# Fitting a Nanobody to a Planctomycetia Lipoprotein

How does a binder grip a surface where greasy side chains sit among polar groups and exposed backbone? Covering hydrocarbon releases water, but burying a polar group is costly unless it finds a new partner. A lipoprotein from Planctomycetia poses this problem across a patch of strands and loops, and our binder is a nanobody.

Target: MKVRRIVRSSWAVALVAAAWGAAGCGDAAPSPTDPAASRVHLAAALDAWKAGGAQADLSAKSPPVQVLDRDWQKGTKVTDYRIEGEGQPLGAGVQWPVELTLVNEKGKSAKKRVVYVVNDGDVVSIARQDVDF

Starting nanobody: QVQLVESGGGLVRTGGSLRLSCAASGSGSFLLGAKWYRQAPGLQREWIATIKFSGKIEYASSVEGRFTGSRENEETVYLYLNNLEPEDTAVYYCEVLILLGFRRYWGQGTQVTVSS

The structures and binding effects described here all come from computer prediction, with no laboratory measurement behind them. Residues are numbered sequentially along each chain, without an antibody numbering scheme. Every trial mutates the running best, which is initially the starting nanobody.

## CDR3 and the target's strands

Is the Leu97→Phe/Gly101→Leu variant a stronger or weaker binder than the running best?

Prediction: much weaker. In the starting design, these CDR3 positions do different jobs: Leu97 rests against the target's Phe133, while Gly101 hydrogen-bonds through its backbone to the target's Ser125. The variant has no reliable docking position. Added bulk may crowd the loop, though either mutation could be responsible.

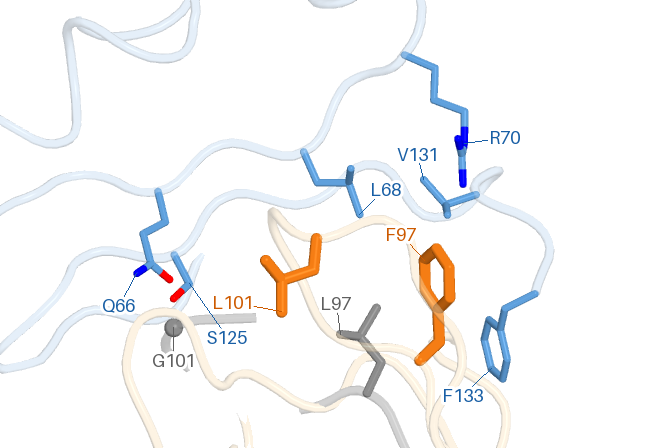
Leu97→Phe/Gly101→Leu near the target's Ser125 and Phe133, with old side chains gray, new ones orange and target residues blue. Dashes in these pictures mark polar contacts in a single prediction; the text follows the consensus of the predictions, so the two can differ.

## CDR1 and its surroundings

Is Ser29→Ala/Ala34→Val likely to make the binder stickier toward the target?

Prediction: yes, far stickier. Ser29 has no lasting contact, Ala29 only grazes the target's Ala92, and position 34 brushes the target's Phe133 both before and after. Such faint contacts do not explain the gain. Either mutation might help CDR1 settle into shape, and both enter the running best.

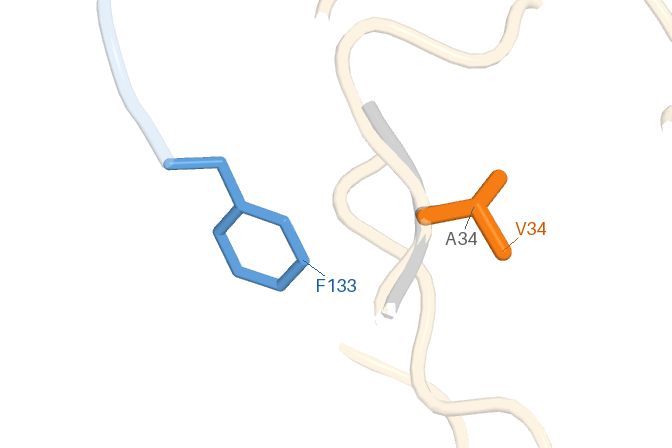
Ala34→Val beside the target's Phe133, with the old binder overlaid on the new pose.

What effect does Phe30→Gln/Val34→Asp have on affinity?

Prediction: affinity falls sharply. Phe30 covers the target's Leu90 and Val117, and Val34 lightly touches its Phe133. With polar replacements, no convincing complex forms. Losing the ring's greasy contact and introducing a charge at 34 are both plausible causes.

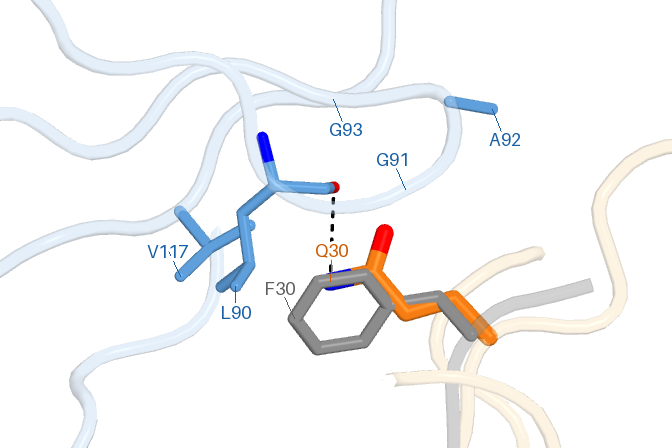
Phe30→Gln near the target's Leu90, Ala92 and Val117.

## The strand surface and neighboring loops

Does Leu99→Gln give a stronger or weaker binder?

Prediction: much weaker. Leu99, in CDR3, lies against the target's Val117, Asn119 and Ser125. Glutamine hydrogen-bonds to all of them and touches the target's Ala127, but the binder's Gly101 loses its bond to Ser125 and its Phe102 leaves the target's Ile126. The new hydrogen bonds probably cannot repay the cost of shedding water and disturbing the loop.

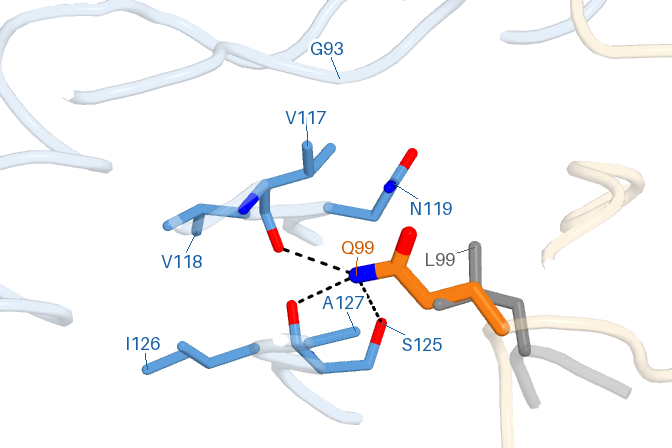
Leu99→Gln among the target's Val117, Asn119, Ser125 and Ala127.

Is Gly28→Ala/Tyr59→Phe likely to make the nanobody stickier?

Prediction: no, likely less sticky. Position 28, in CDR1, skims the target's Ala92 as either residue, and position 59, in CDR2, makes no steady contact in either form. The contacts leave this loss unexplained.

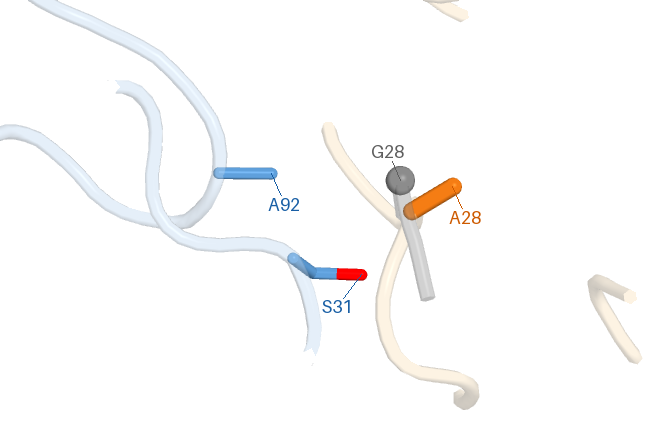
Gly28→Ala near the target's Ser31 and Ala92.

How does Leu31→Phe/Arg103→Ser affect affinity?

Prediction: affinity decreases. Neither position, in CDR1 and CDR3 respectively, holds the target before or after, yet the binder shifts its pose. One or both may support the loops that do make contact.

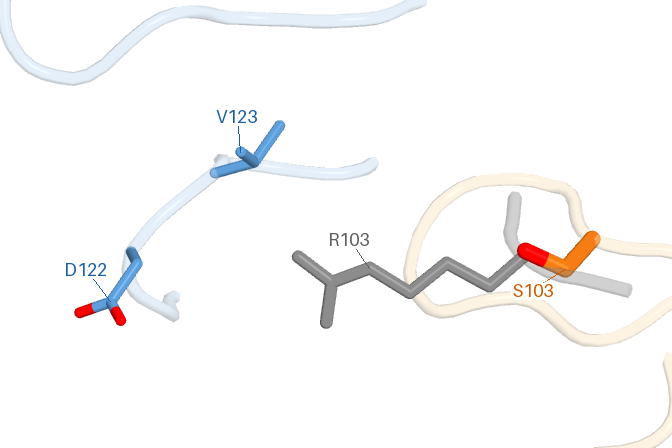
Arg103→Ser near the target's Asp122 and Val123.

## CDR1 near the target's Ala127 and Phe133

Is the Gly33→Ile variant stronger or weaker than the running best?

Prediction: weaker. Gly33 just reaches the target's Phe133, whereas isoleucine makes no steady contact. The binder moves, and its Glu95 and Arg104 both lose their hold on that ring. A branched side chain seems too bulky here, disturbing contacts in another loop.

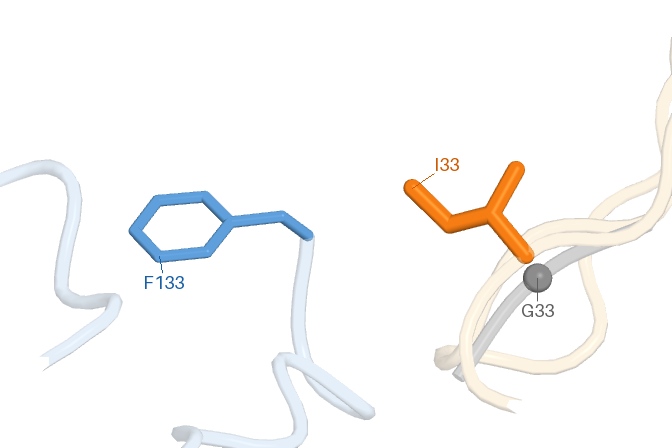
Gly33→Ile beside the target's Phe133.

Is Leu32→Asp likely to make the binder stickier?

Prediction: no, far less sticky. Leu32 sits against the methyl group of the target's Ala127, and the aspartate variant finds no dependable pose. A carboxylate probably gives up favorable contact with water here and receives little in return.

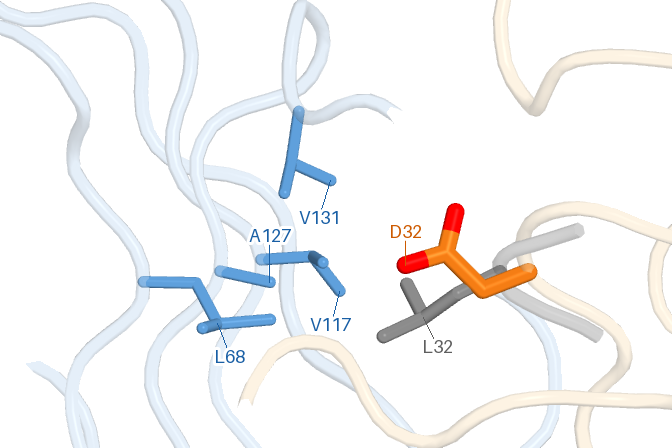
Leu32→Asp, overlaid on the earlier pose, near the target's Leu68, Val117, Ala127 and Val131.

## The tip of CDR3

What does Leu99→Glu/Phe102→Ala do to affinity?

Prediction: affinity drops steeply. Leu99 occupies the target's Val117 patch, while Phe102 spreads over the target's Gln66, Val67, Leu68, Ser125, Ile126 and Ala127. The variant cannot be placed with confidence. It adds a charge at one nonpolar contact and removes the ring from the other, and either change could be damaging.

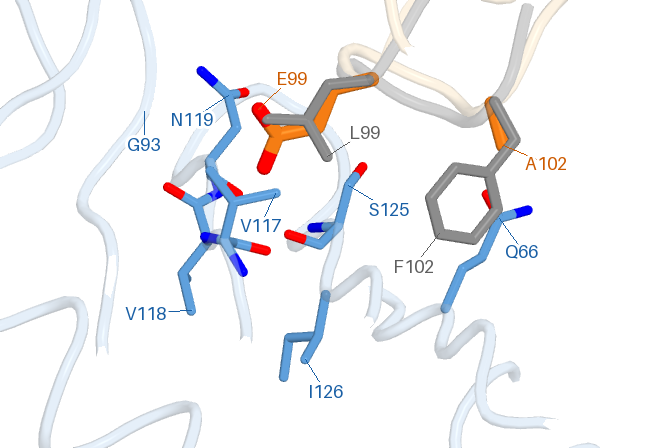
Leu99→Glu/Phe102→Ala, overlaid on the earlier pose, near the target's Gln66, Val117, Ser125 and Ile126.

Does Leu100→Ala make a stronger or weaker binder?

Prediction: stronger. Leu100 only skirts the target's Asn119, Gly121, Asp122, Val123 and Ser125. Alanine keeps a light touch on Asn119 and Ser125. Trimming a greasy side chain that fits poorly along this largely polar edge may let its neighbors sit more comfortably. Ala100 joins the running best.

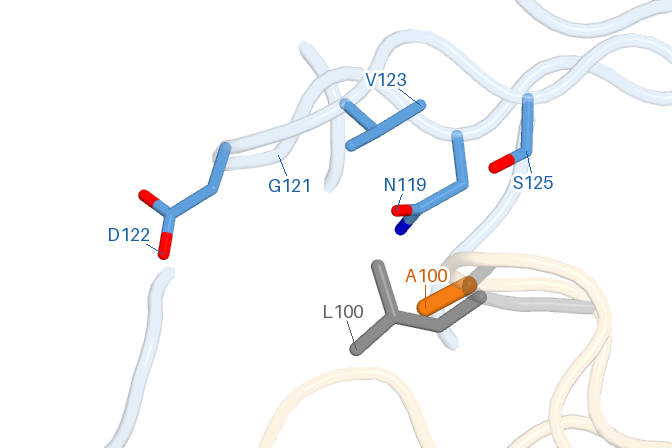
Leu100→Ala beside the target's Asn119, Asp122, Val123 and Ser125.

## CDR2 and CDR3 from Val117 to Phe133 of the target

Is Phe53→Ile/Leu99→Ile likely to leave the nanobody stickier?

Prediction: no, much less sticky. In CDR2, Phe53 spans the target's Val117 and Gln129, but Ile53 reaches only Gln129, and the binder's Ser54 loses its backbone bond to that residue. Ile99 keeps its backbone bond to the target's Ser125 while its packing moves from Ser125 to Val118. Both replacements are hydrophobic, so shape appears to matter, though their effects cannot be separated.

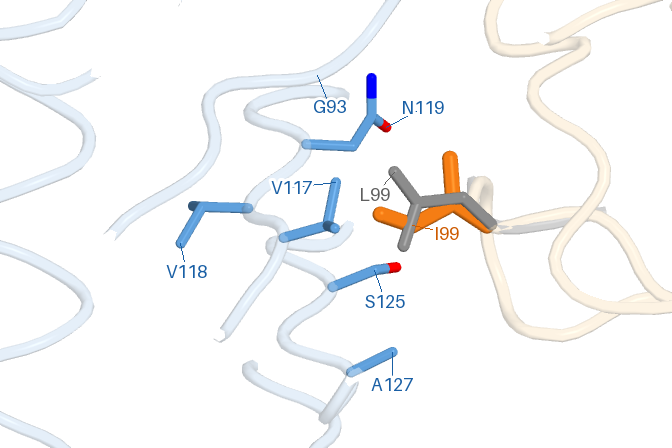
Leu99→Ile among the target's Val117, Val118, Asn119 and Ser125.

What is the effect of Arg104→Lys on affinity?

Prediction: no discernible effect. Both CDR3 side chains lie against the target's Phe133, and each offers a long hydrocarbon stem with a positive tip. They appear interchangeable here, and the running best keeps arginine.

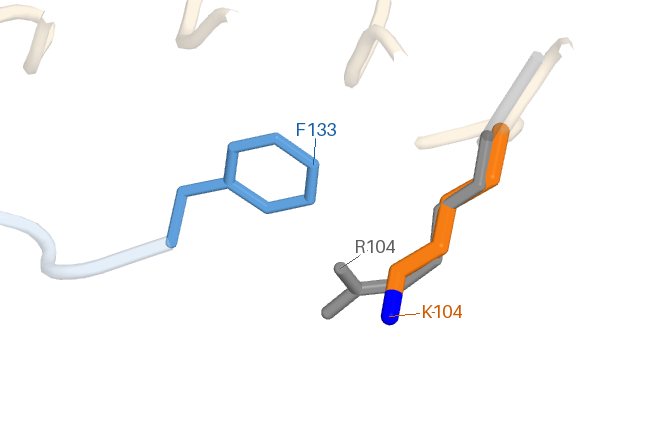
Arg104→Lys against the target's Phe133.

## Around the loop tips

Is the Gly101→Tyr variant a stronger or weaker binder?

Prediction: weaker. Tyrosine preserves the backbone bond to the target's Ser125 and adds packing on its Val123. The pose shifts, and the binder's Lys35 gains a hydrogen bond to the backbone of the target's Phe133. These gains do not explain the loss. The loop may need glycine's flexibility, which would also fit the earlier variant containing Leu101.

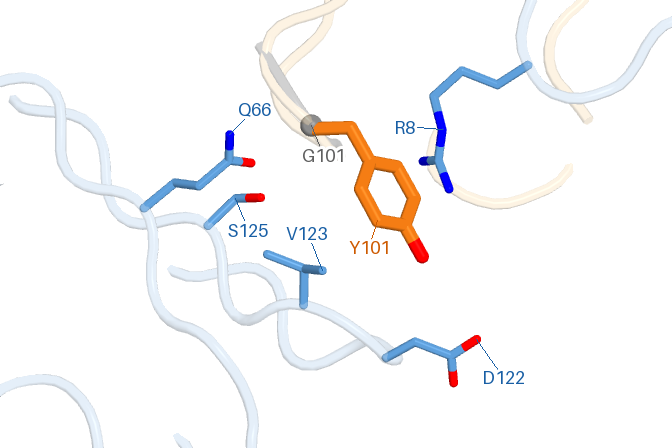
Gly101→Tyr near the target's Val123 and Ser125, with the old binder overlaid on the new pose.

Is Ala29→Met/Arg104→Lys likely to make the binder stickier?

Prediction: no, likely less sticky. Ala29 grazes the target's Ala92, whereas Met29 leans on its Pro30, and Lys104 stays on its Phe133. In the shifted pose, the binder's Ala100 also meets Pro30, and its Val2 forms a backbone bond with the target's Asp27. Since Lys104 alone makes little difference, methionine is the likelier cause, perhaps by drawing the binder into a poorer fit.

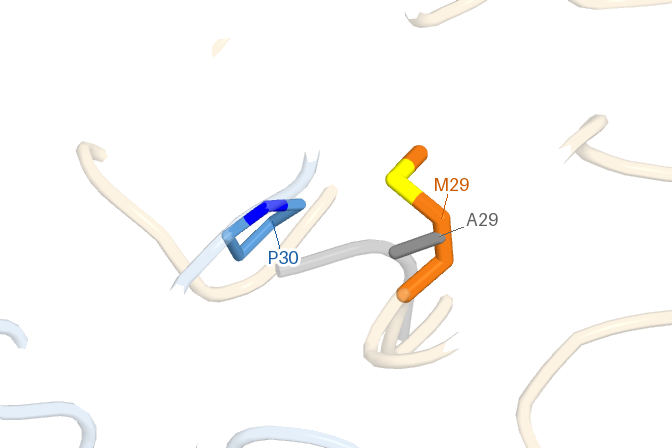
Ala29→Met beside the target's Pro30, with the old binder overlaid on the new pose.

How does Phe102→Tyr affect affinity?

Prediction: affinity decreases greatly. Phe102 nestles between the target's Gln66–Leu68 and Ser125–Ala127 strands, and adding just a hydroxyl leaves no credible pose. The site may lack room or a hydrogen-bond partner for that group. Together with the variant containing Ala102, this suggests a close fit to phenylalanine.

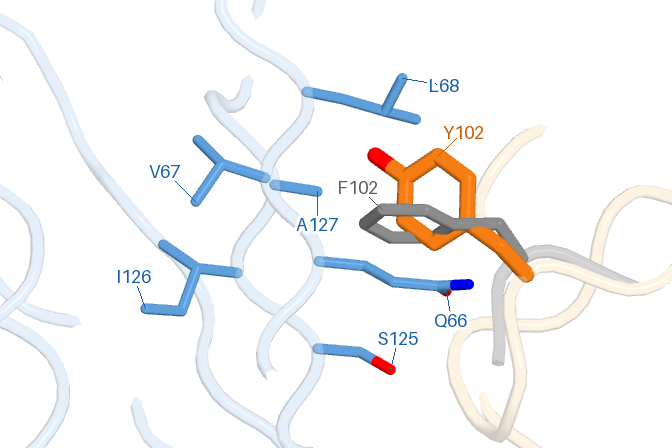
Phe102→Tyr, overlaid on the earlier pose, near the target's Gln66, Leu68, Ile126 and Ala127.

## What this target wants

The best design overall carries Ser29→Ala/Ala34→Val/Leu100→Ala. Its interface is modelled with confidence, and it is predicted to bind far better than the starting nanobody.

Final nanobody: QVQLVESGGGLVRTGGSLRLSCAASGSGAFLLGVKWYRQAPGLQREWIATIKFSGKIEYASSVEGRFTGSRENEETVYLYLNNLEPEDTAVYYCEVLILAGFRRYWGQGTQVTVSS

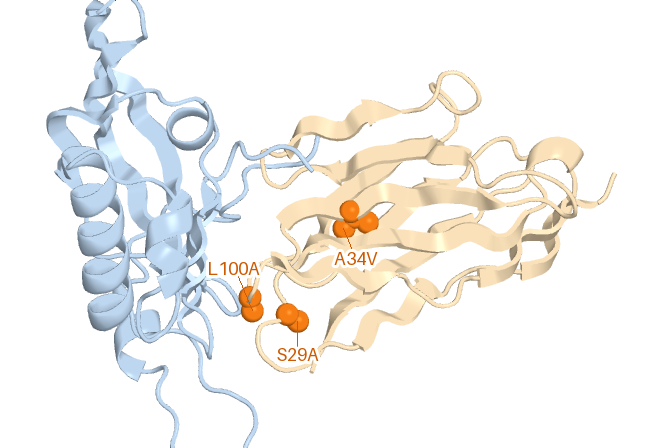
The final complex, with the target pale blue, the binder pale orange and side chains that differ from the start shown as orange spheres.

The predictions favor well-fitted hydrophobic side chains on the target's strands. In the binder, these are Phe102 across the Leu68 and Ile126 surface, Leu99 on Val117, and Leu32 on Ala127. Phe30 and Phe53 also cover the target's Val117, although each is changed only alongside another mutation.

The binder's Lys35, Glu95, Leu97 and Arg104 surround the target's Phe133, with lysine an acceptable substitute at 104. The model also retains a salt bridge from the binder's Lys52 to the target's Asp132, and backbone hydrogen bonds from its Leu99 and Gly101 to Ser125 and from its Ser54 to Gln129.

Around these contacts, the predictions favor small residues: glycine at 33 and 101, alanine at 100, and alanine at 29 paired with valine at 34. They argue against extra bulk in those glycine positions and against polar or charged groups at 32, 99 and 102, even where a replacement offers new hydrogen bonds.